# A nanobody on the surface of ribonuclease M5

The surface this nanobody covers on ribonuclease M5, from Lactobacillales, runs from one face of a helix, across a short loop and onto a strand, with nearby helices at its edge. It mixes charged side chains, greasy patches and exposed backbone.

Target sequence: MTKIKEVIVVEGRDDTARLHQVLGAVDTIETHGSAIDANTLALIKKAQSQRGVIVLTDPDFNGDRIRRIIVQQVPGVKQAFLRRQDAVPPHHHGSLGLEHASAAVIQQALQAVWTPQKATTTRLLTQSELVELGLSGHPQARQLREQIGDLLHIGYANAKQLPQRLQMFGISLAQVQAAVAQARKGKHGS

Starting nanobody: QVQLQESGGGLVQPGGSLRLSCAASGFTFSDEYMYWVRQAPEKGLEWVSTISDDGDKIYYKDSVKGRFTVSRDNAKNTLYLQMNSLKPEDAAQYYCATSKKRDGFSYYYRGQGTQVTVSS

Co-folded model of the target and the binder:
Amino acid sequence: MTKIKEVIVVEGRDDTARLHQVLGAVDTIETHGSAIDANTLALIKKAQSQRGVIVLTDPDFNGDRIRRIIVQQVPGVKQAFLRRQDAVPPHHHGSLGLEHASAAVIQQALQAVWTPQKATTTRLLTQSELVELGLSGHPQARQLREQIGDLLHIGYANAKQLPQRLQMFGISLAQVQAAVAQARKGKHGS
Amino acid sequence: QVQLQESGGGLVQPGGSLRLSCAASGFTFSDEYMYWVRQAPEKGLEWVSTISDDGDKIYYKDSVKGRFTVSRDNAKNTLYLQMNSLKPEDAAQYYCATSKKRDGFSYYYRGQGTQVTVSS
Repeated sequence: MTKIKEVIVVEGRDDTARLHQVLGAVDTIETHGSAIDANTLALIKKAQSQRGVIVLTDPDFNGDRIRRIIVQQVPGVKQAFLRRQDAVPPHHHGSLGLEHASAAVIQQALQAVWTPQKATTTRLLTQSELVELGLSGHPQARQLREQIGDLLHIGYANAKQLPQRLQMFGISLAQVQAAVAQARKGKHGS
Repeated sequence: QVQLQESGGGLVQPGGSLRLSCAASGFTFSDEYMYWVRQAPEKGLEWVSTISDDGDKIYYKDSVKGRFTVSRDNAKNTLYLQMNSLKPEDAAQYYCATSKKRDGFSYYYRGQGTQVTVSS
């Protein structure tokens, strides 16, 4: 099993569904149709710093506009391109889109830019494990999550979101334990 | 926490039928696209079928079209795969999967799987 290292920015859920159909295990960021807000840009910047980002948008005016915004504001993102002729809906009903492109076309567009990795064995931490680590259910849990988010380069996540964020970035329990220990030493040693 | 539990696998002869079920919990099932994927011992994960949240968009791998039918019951939080005219190449561990938006990201989740064996 091969998981794509990079997070792929697409326009919507049908694009994510198509990528699962073609690529299997892949994580995405979905934009708000023809718009992209500051929160979405912040997520893309974070993903770029931790895993890398590939922008793969529809080959139309809105997709191109979204692409330009991301490329201008997030240095180093990779770009994958579909040609209009490769994204035509069946029988010309509907809009151009990634969801209409063949598996071969999507794989070719990504081939030169992606970094294959072996299937991850990183498991999802339980809420019980977060409590044991002090990352949930404690008065100082929010502060500790902020500290390990900085140490692990994954930014802040609340207790409900933290396990999936860690798994998404391939961060093991042992790495979380080390980050917690480092955060606590820094507080005392300073 | 997303939980996906597959069942209904077993041993059948070529040409036989099986119906797989996937019980879902820990998320709003009716809001999410669902997928069937499978893995044979010498192959990687292979996509089999996609069904949209309301069931109006359905897609199949070419090799299973006409033989497999995906469906969902949003009232029971259950995904189904009816497999007819089974062939030896259909033998695999079958998984249901979903991707759920959380914290702005669309995360991929997969169940534990159920084994389908096809032999005479």

Both chains are numbered sequentially, with no antibody numbering scheme. The nanobody's first two binding loops, CDR1 and CDR2, face the target helix carrying R13, D14, A17 and H20. Its third, CDR3, reaches from that helix to the strand around target T28 and I29.

Every structure and binding effect here is a computed prediction rather than a measurement. Each round makes one mutation in the nanobody and compares the result with the running best.

## CDR2 at the helix, CDR3 at the strand

Q: In round 1, what does D53->E do in CDR2?

A: It is predicted to be harmless, with no gain, so D53 stays. Both acids form a salt bridge with target R13, whose flexible side chain can probably accommodate either length.

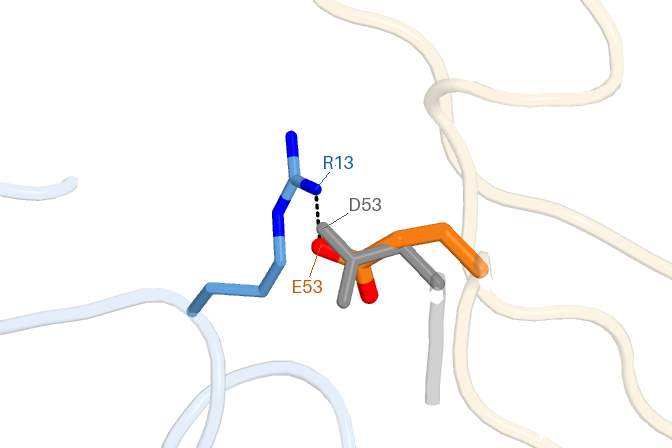
D53->E beside target R13, with the old side chain in gray, the new one in orange and target residues in blue. Throughout, dashed lines are the polar contacts of just the one model drawn; the description keeps to bonds found in a majority of the models.

Q: How does G104->Q, in CDR3, fare in round 2?

A: By the model, this variant is far less likely to bind. The glycine only grazes target I29, E30 and L43, and with glutamine the nanobody cannot be placed reliably. The loop may need glycine's small size or its unusual backbone freedom.

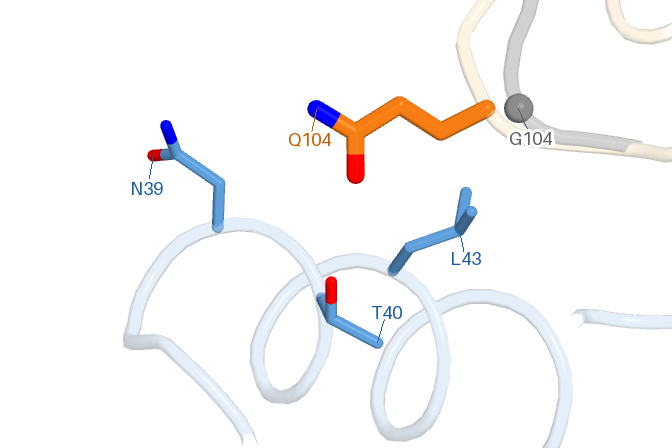
G104->Q with target N39, T40 and L43.

Q: Round 3 tries S106->Q, also in CDR3. What happens?

A: The variant is predicted to bind more tightly and becomes the running best. Serine rests against target T28 and makes a backbone-to-backbone hydrogen bond with it. Glutamine keeps both interactions and also reaches target E30, so the gain may come from covering more of the strand.

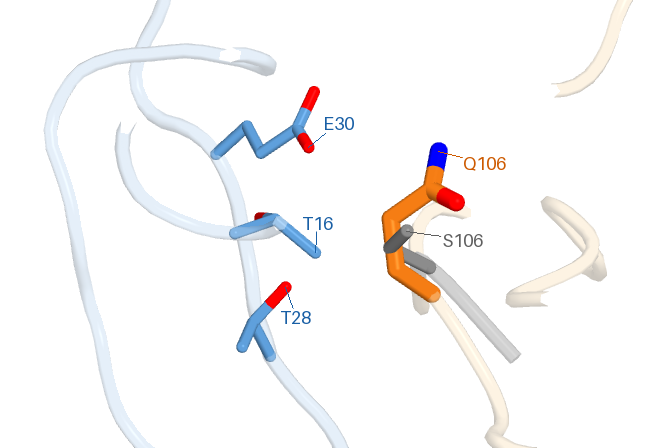
S106->Q with target T16, T28 and E30.

## Side chains facing the helices

Q: What comes of Y33->D, in CDR1, in round 4?

A: It is predicted to be very harmful. The tyrosine lies against target R13 and A17 and hydrogen-bonds to D14, while the aspartate variant has no dependable binding pose. Losing the ring and putting a negative charge near target D14 could both contribute.

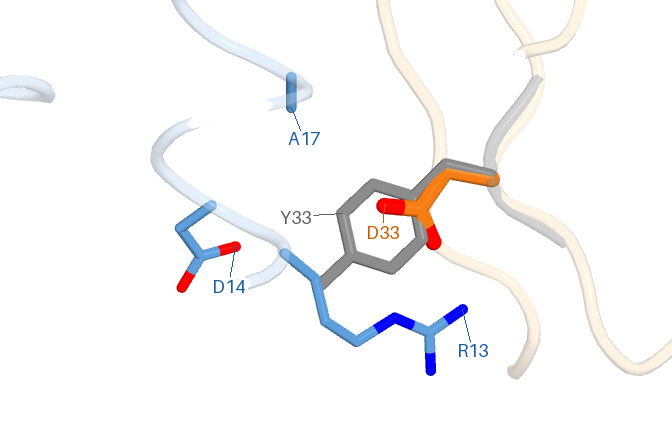
Y33->D laid onto the earlier design's pose, with target R13, D14 and A17.

Q: Round 5 makes F105->I in CDR3. How does it compare?

A: Predicted binding is much tighter, and I105 joins Q106 in the running best. Phenylalanine touches a hydrophobic patch formed by target V7, I29, L43 and A47, whereas isoleucine touches only I29 and L43. The contacts alone do not explain the gain, though a compact, branched side chain may sit there with less strain.

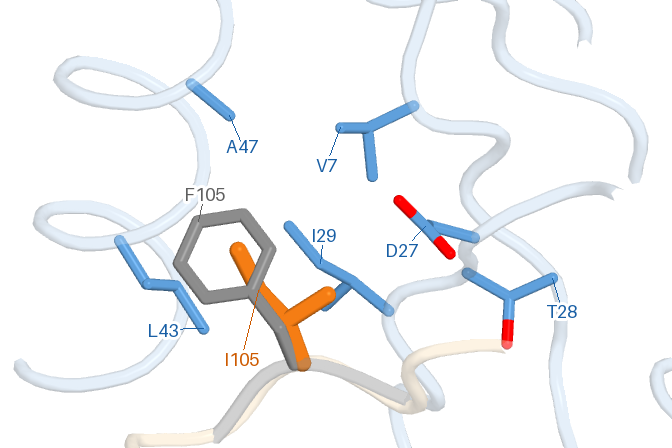
F105->I with target V7, I29, L43 and A47.

## CDR3 along the target's strand and loop

Q: What is the effect of Q106->N in round 6?

A: Predicted binding is about the same, and Q106 stays. The backbone hydrogen bond to target T28 persists, and the shorter amide trades glutamine's contact with E30 for hydrogen bonds to T28 and E30. Either amide seems to suit this polar stretch.

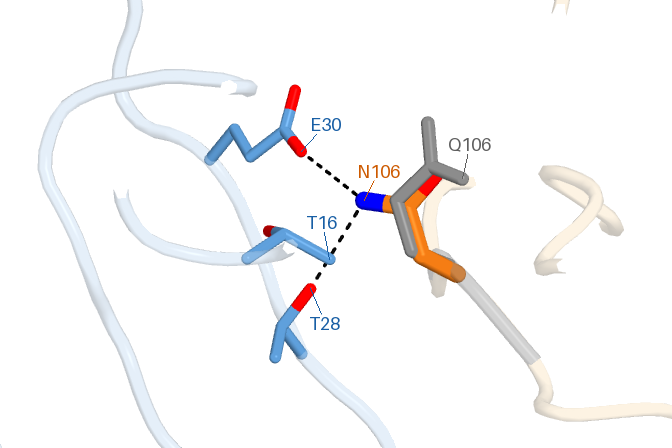
Q106->N with target T16, T28 and E30.

Q: And Y108->P, further along CDR3, in round 7?

A: This variant is predicted to bind far more weakly. Tyrosine covers target H20, G24 and A25, and its backbone hydrogen-bonds to D27. Proline touches only A25 and V26 and loses that bond, plausibly because it has no backbone NH. Binder S99 also loses its hydrogen bond to target H20, and a new one from binder T50 to target Q21 apparently cannot compensate.

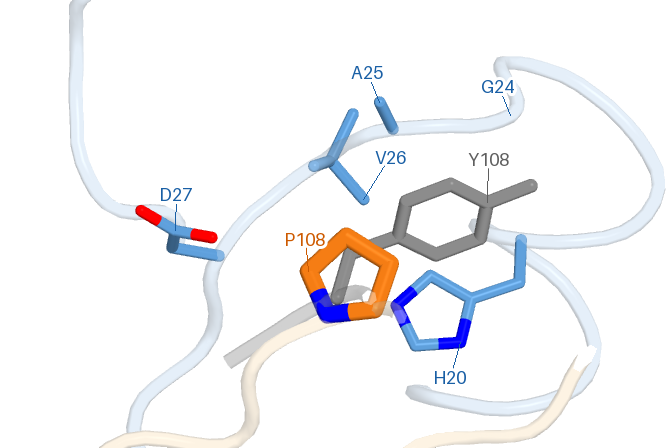
Y108->P with target H20, G24, A25, V26 and D27.

Q: Round 8 tries Y108->G. What does glycine do here?

A: It is predicted to be very harmful. The tyrosine's contacts disappear and the nanobody shifts. Binder Y33 and Y35 leave target A17, and S99 loses its bond to target H20, while binder W47, K57 and Y59 settle against target H20, D14 and A17, respectively. Glycine keeps a backbone NH, so this suggests that the tyrosine side chain itself helps hold the pose.

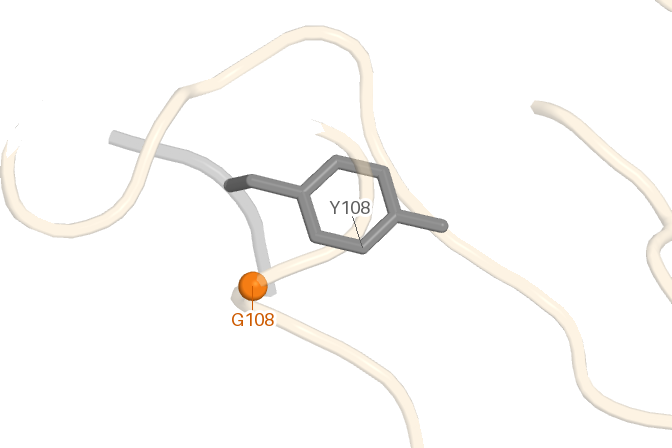
Y108->G, with the old binder laid onto the new pose.

Q: How does G104->Y turn out in round 9?

A: The model makes binding far less likely. Glycine skims target T28, I29 and L43, while tyrosine leans on L43. A ring against a leucine is usually favorable, but here the cost of fitting a side chain into the loop may outweigh it.

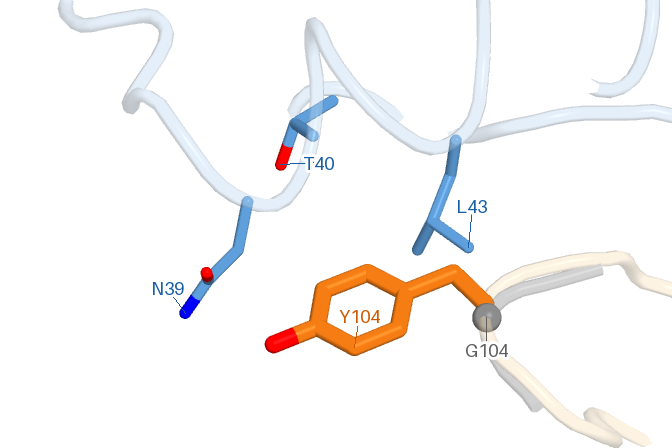
G104->Y with target N39, T40 and L43.

## The helix face and the hydrophobic patch

Q: Round 10 returns to CDR1 with Y33->L. What changes?

A: The variant is predicted to bind more weakly. Leucine still touches target R13 but gives up the contact with A17 and the hydrogen bond to D14. Binder K57 also loses its salt bridge to target D14, although binder Q39 now meets target M1. A greasy side chain seems to replace only part of what tyrosine's ring and hydroxyl supply.

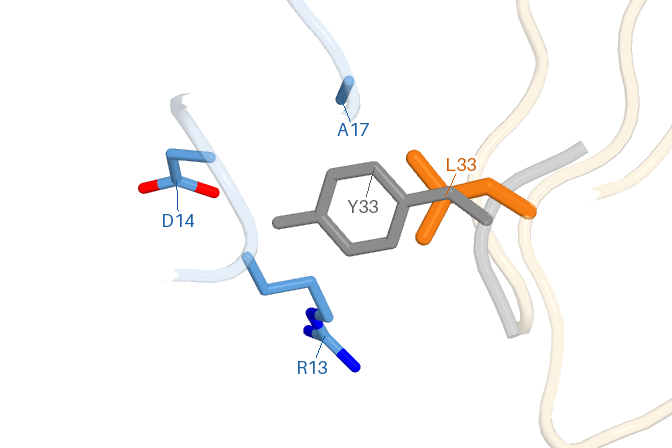
Y33->L with target R13, D14 and A17.

Q: What does I105->H do to CDR3 in round 11?

A: It leaves the nanobody far less likely to bind, by the model. Isoleucine nestles against target I29 and L43, but histidine yields no trustworthy pose. Its polar ring is probably a poor match for these hydrocarbon side chains.

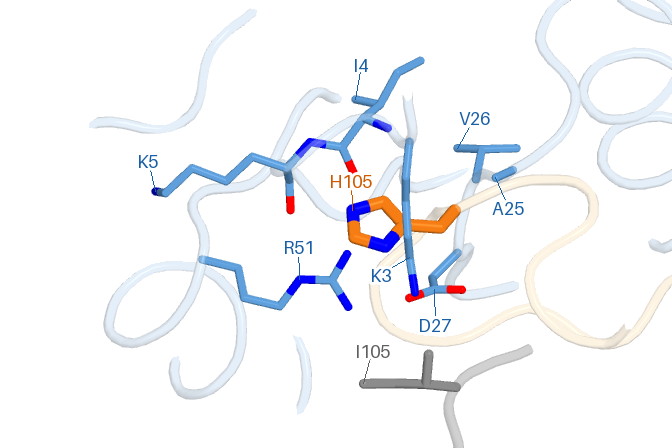
I105->H laid onto the earlier design's pose, with target residues including K5, V26, D27 and R51.

Q: Round 12 makes G104->N next door. What is the result?

A: Much weaker binding is predicted. Like glycine, asparagine only brushes target I29 and L43, and it drops a faint contact with T28, which hardly explains so large an effect. Taken with glutamine and tyrosine, it suggests that the loop's shape or clearance depends on glycine.

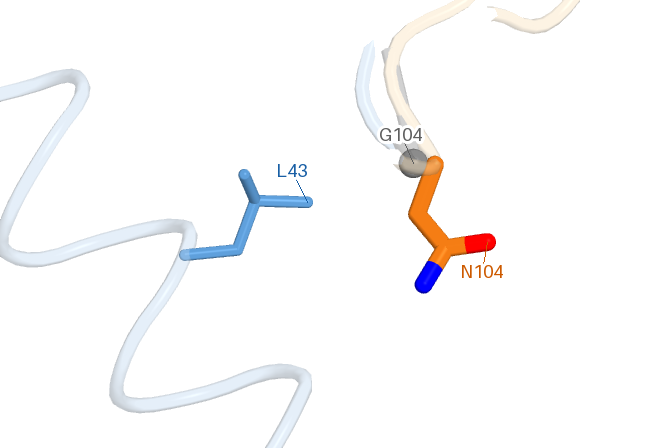
G104->N beside target L43.

## CDR1 and CDR3 around the helix

Q: In round 13, does D31->N in CDR1 make a difference?

A: The mutation is predicted to be harmless, and the running best is unchanged. Both residues hydrogen-bond to target R13 through their backbone, which may be why removing the negative charge matters little.

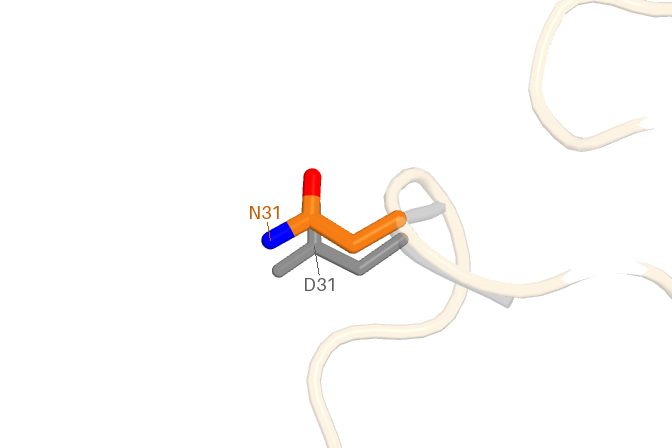
A close-up of D31->N on the nanobody.

Q: What about K100->V, in CDR3, in round 14?

A: It is predicted to be helpful, and V100 is carried forward. Neither residue makes lasting contact with the target, so the contacts offer no explanation. Valine might steady the loop, or losing a positive charge might help indirectly.

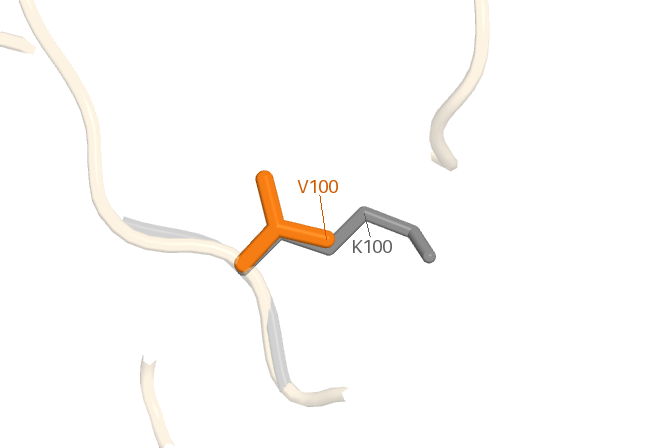
A close-up of K100->V on the nanobody.

Q: Round 15 tries Y35->W in CDR1. How does it do?

A: The variant is predicted to bind much more weakly. Tyrosine sits against target A17 and H20. Tryptophan keeps only H20, and binder S99 loses its hydrogen bond to that histidine. The larger ring may fit poorly enough to disturb its neighbors.

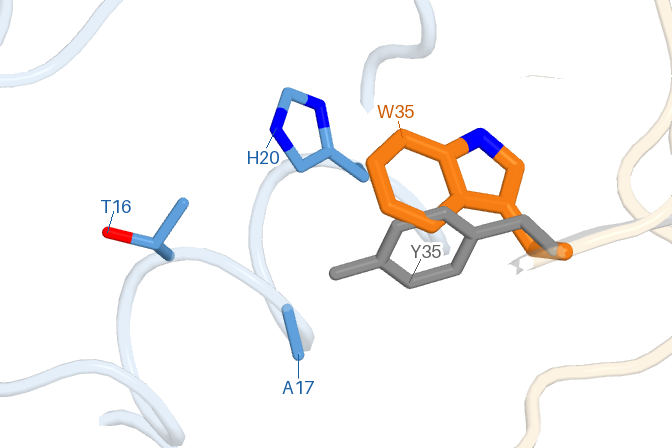
Y35->W with target T16, A17 and H20.

Q: What follows from D31->Q in round 16?

A: Predicted binding is essentially unchanged, so D31 remains. Glutamine makes the same backbone hydrogen bond to target R13 as aspartate, again suggesting that the side chain has little to do.

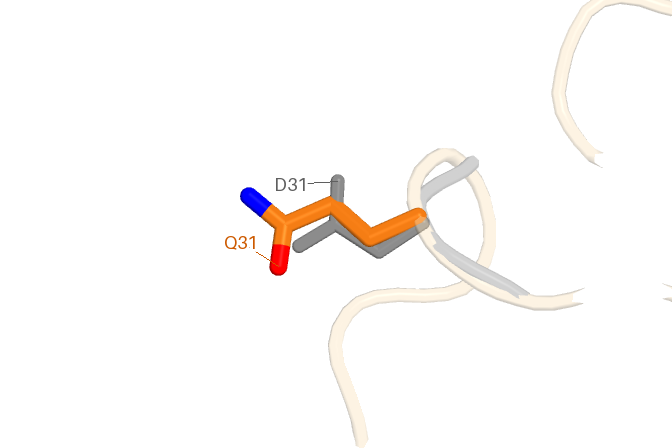
A close-up of D31->Q on the nanobody.

Q: Round 17 applies Y108->P with V100 now in place. What happens?

A: As before, it is predicted to be very harmful. Proline touches target A25 and V26 but loses tyrosine's contacts with H20 and G24 and the backbone bond to D27. The bond from binder S99 to target H20 goes too, as it does in every replacement of Y108 tried.

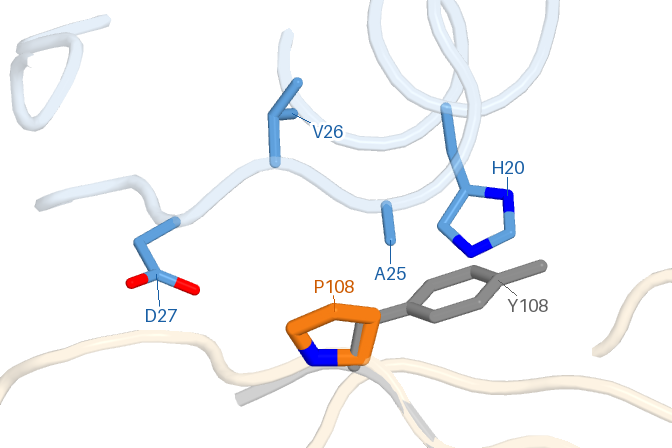
Y108->P with target H20, A25, V26 and D27, the old binder laid onto the new pose.

## The whole interface

The best design overall carries F105->I/S106->Q/K100->V and is predicted to bind much more tightly than the start, in a confidently modelled pose.

Its sequence: QVQLQESGGGLVQPGGSLRLSCAASGFTFSDEYMYWVRQAPEKGLEWVSTISDDGDKIYYKDSVKGRFTVSRDNAKNTLYLQMNSLKPEDAAQYYCATSVKRDGIQYYYRGQGTQVTVSS

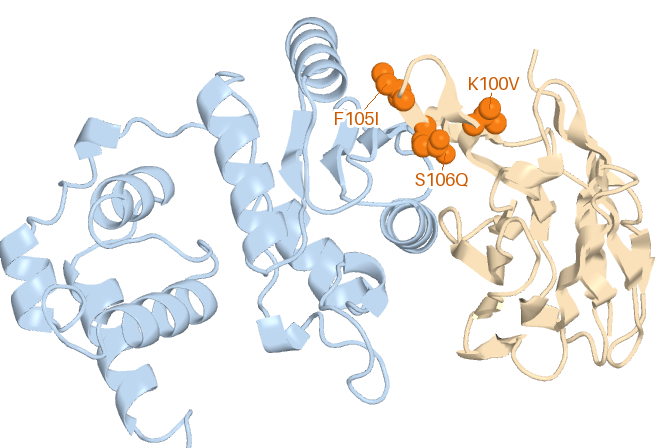
The final complex, with the target in pale blue, the binder in pale orange and the side chains that differ from the start as orange spheres.

Along the target helix, the predictions favor tyrosines. Binder Y33 spans target R13, D14 and A17, Y35 covers A17 and H20, and Y108 links H20 to the adjoining loop. Binder K57 adds a salt bridge to target D14, and S99 a hydrogen bond to H20 that is missing from several of the poorest variants. Framework residues L45 and W47 meet target M1 and Q21, though neither is varied here.

Along the strand, they favor a compact hydrophobic residue at binder position 105, against target I29 and L43. Position 106 does best with an amide that reaches target E30 while its backbone pairs with T28, and binder Y107 rests on target D27. Away from direct contact, valine is preferred to lysine at binder position 100.

There is room for other polar residues at binder position 31 and for either acid at 53, whose salt bridge is absent from the final model. The predictions argue against replacing G104, putting a polar ring at 105, or exchanging the tyrosines at 33, 35 and 108.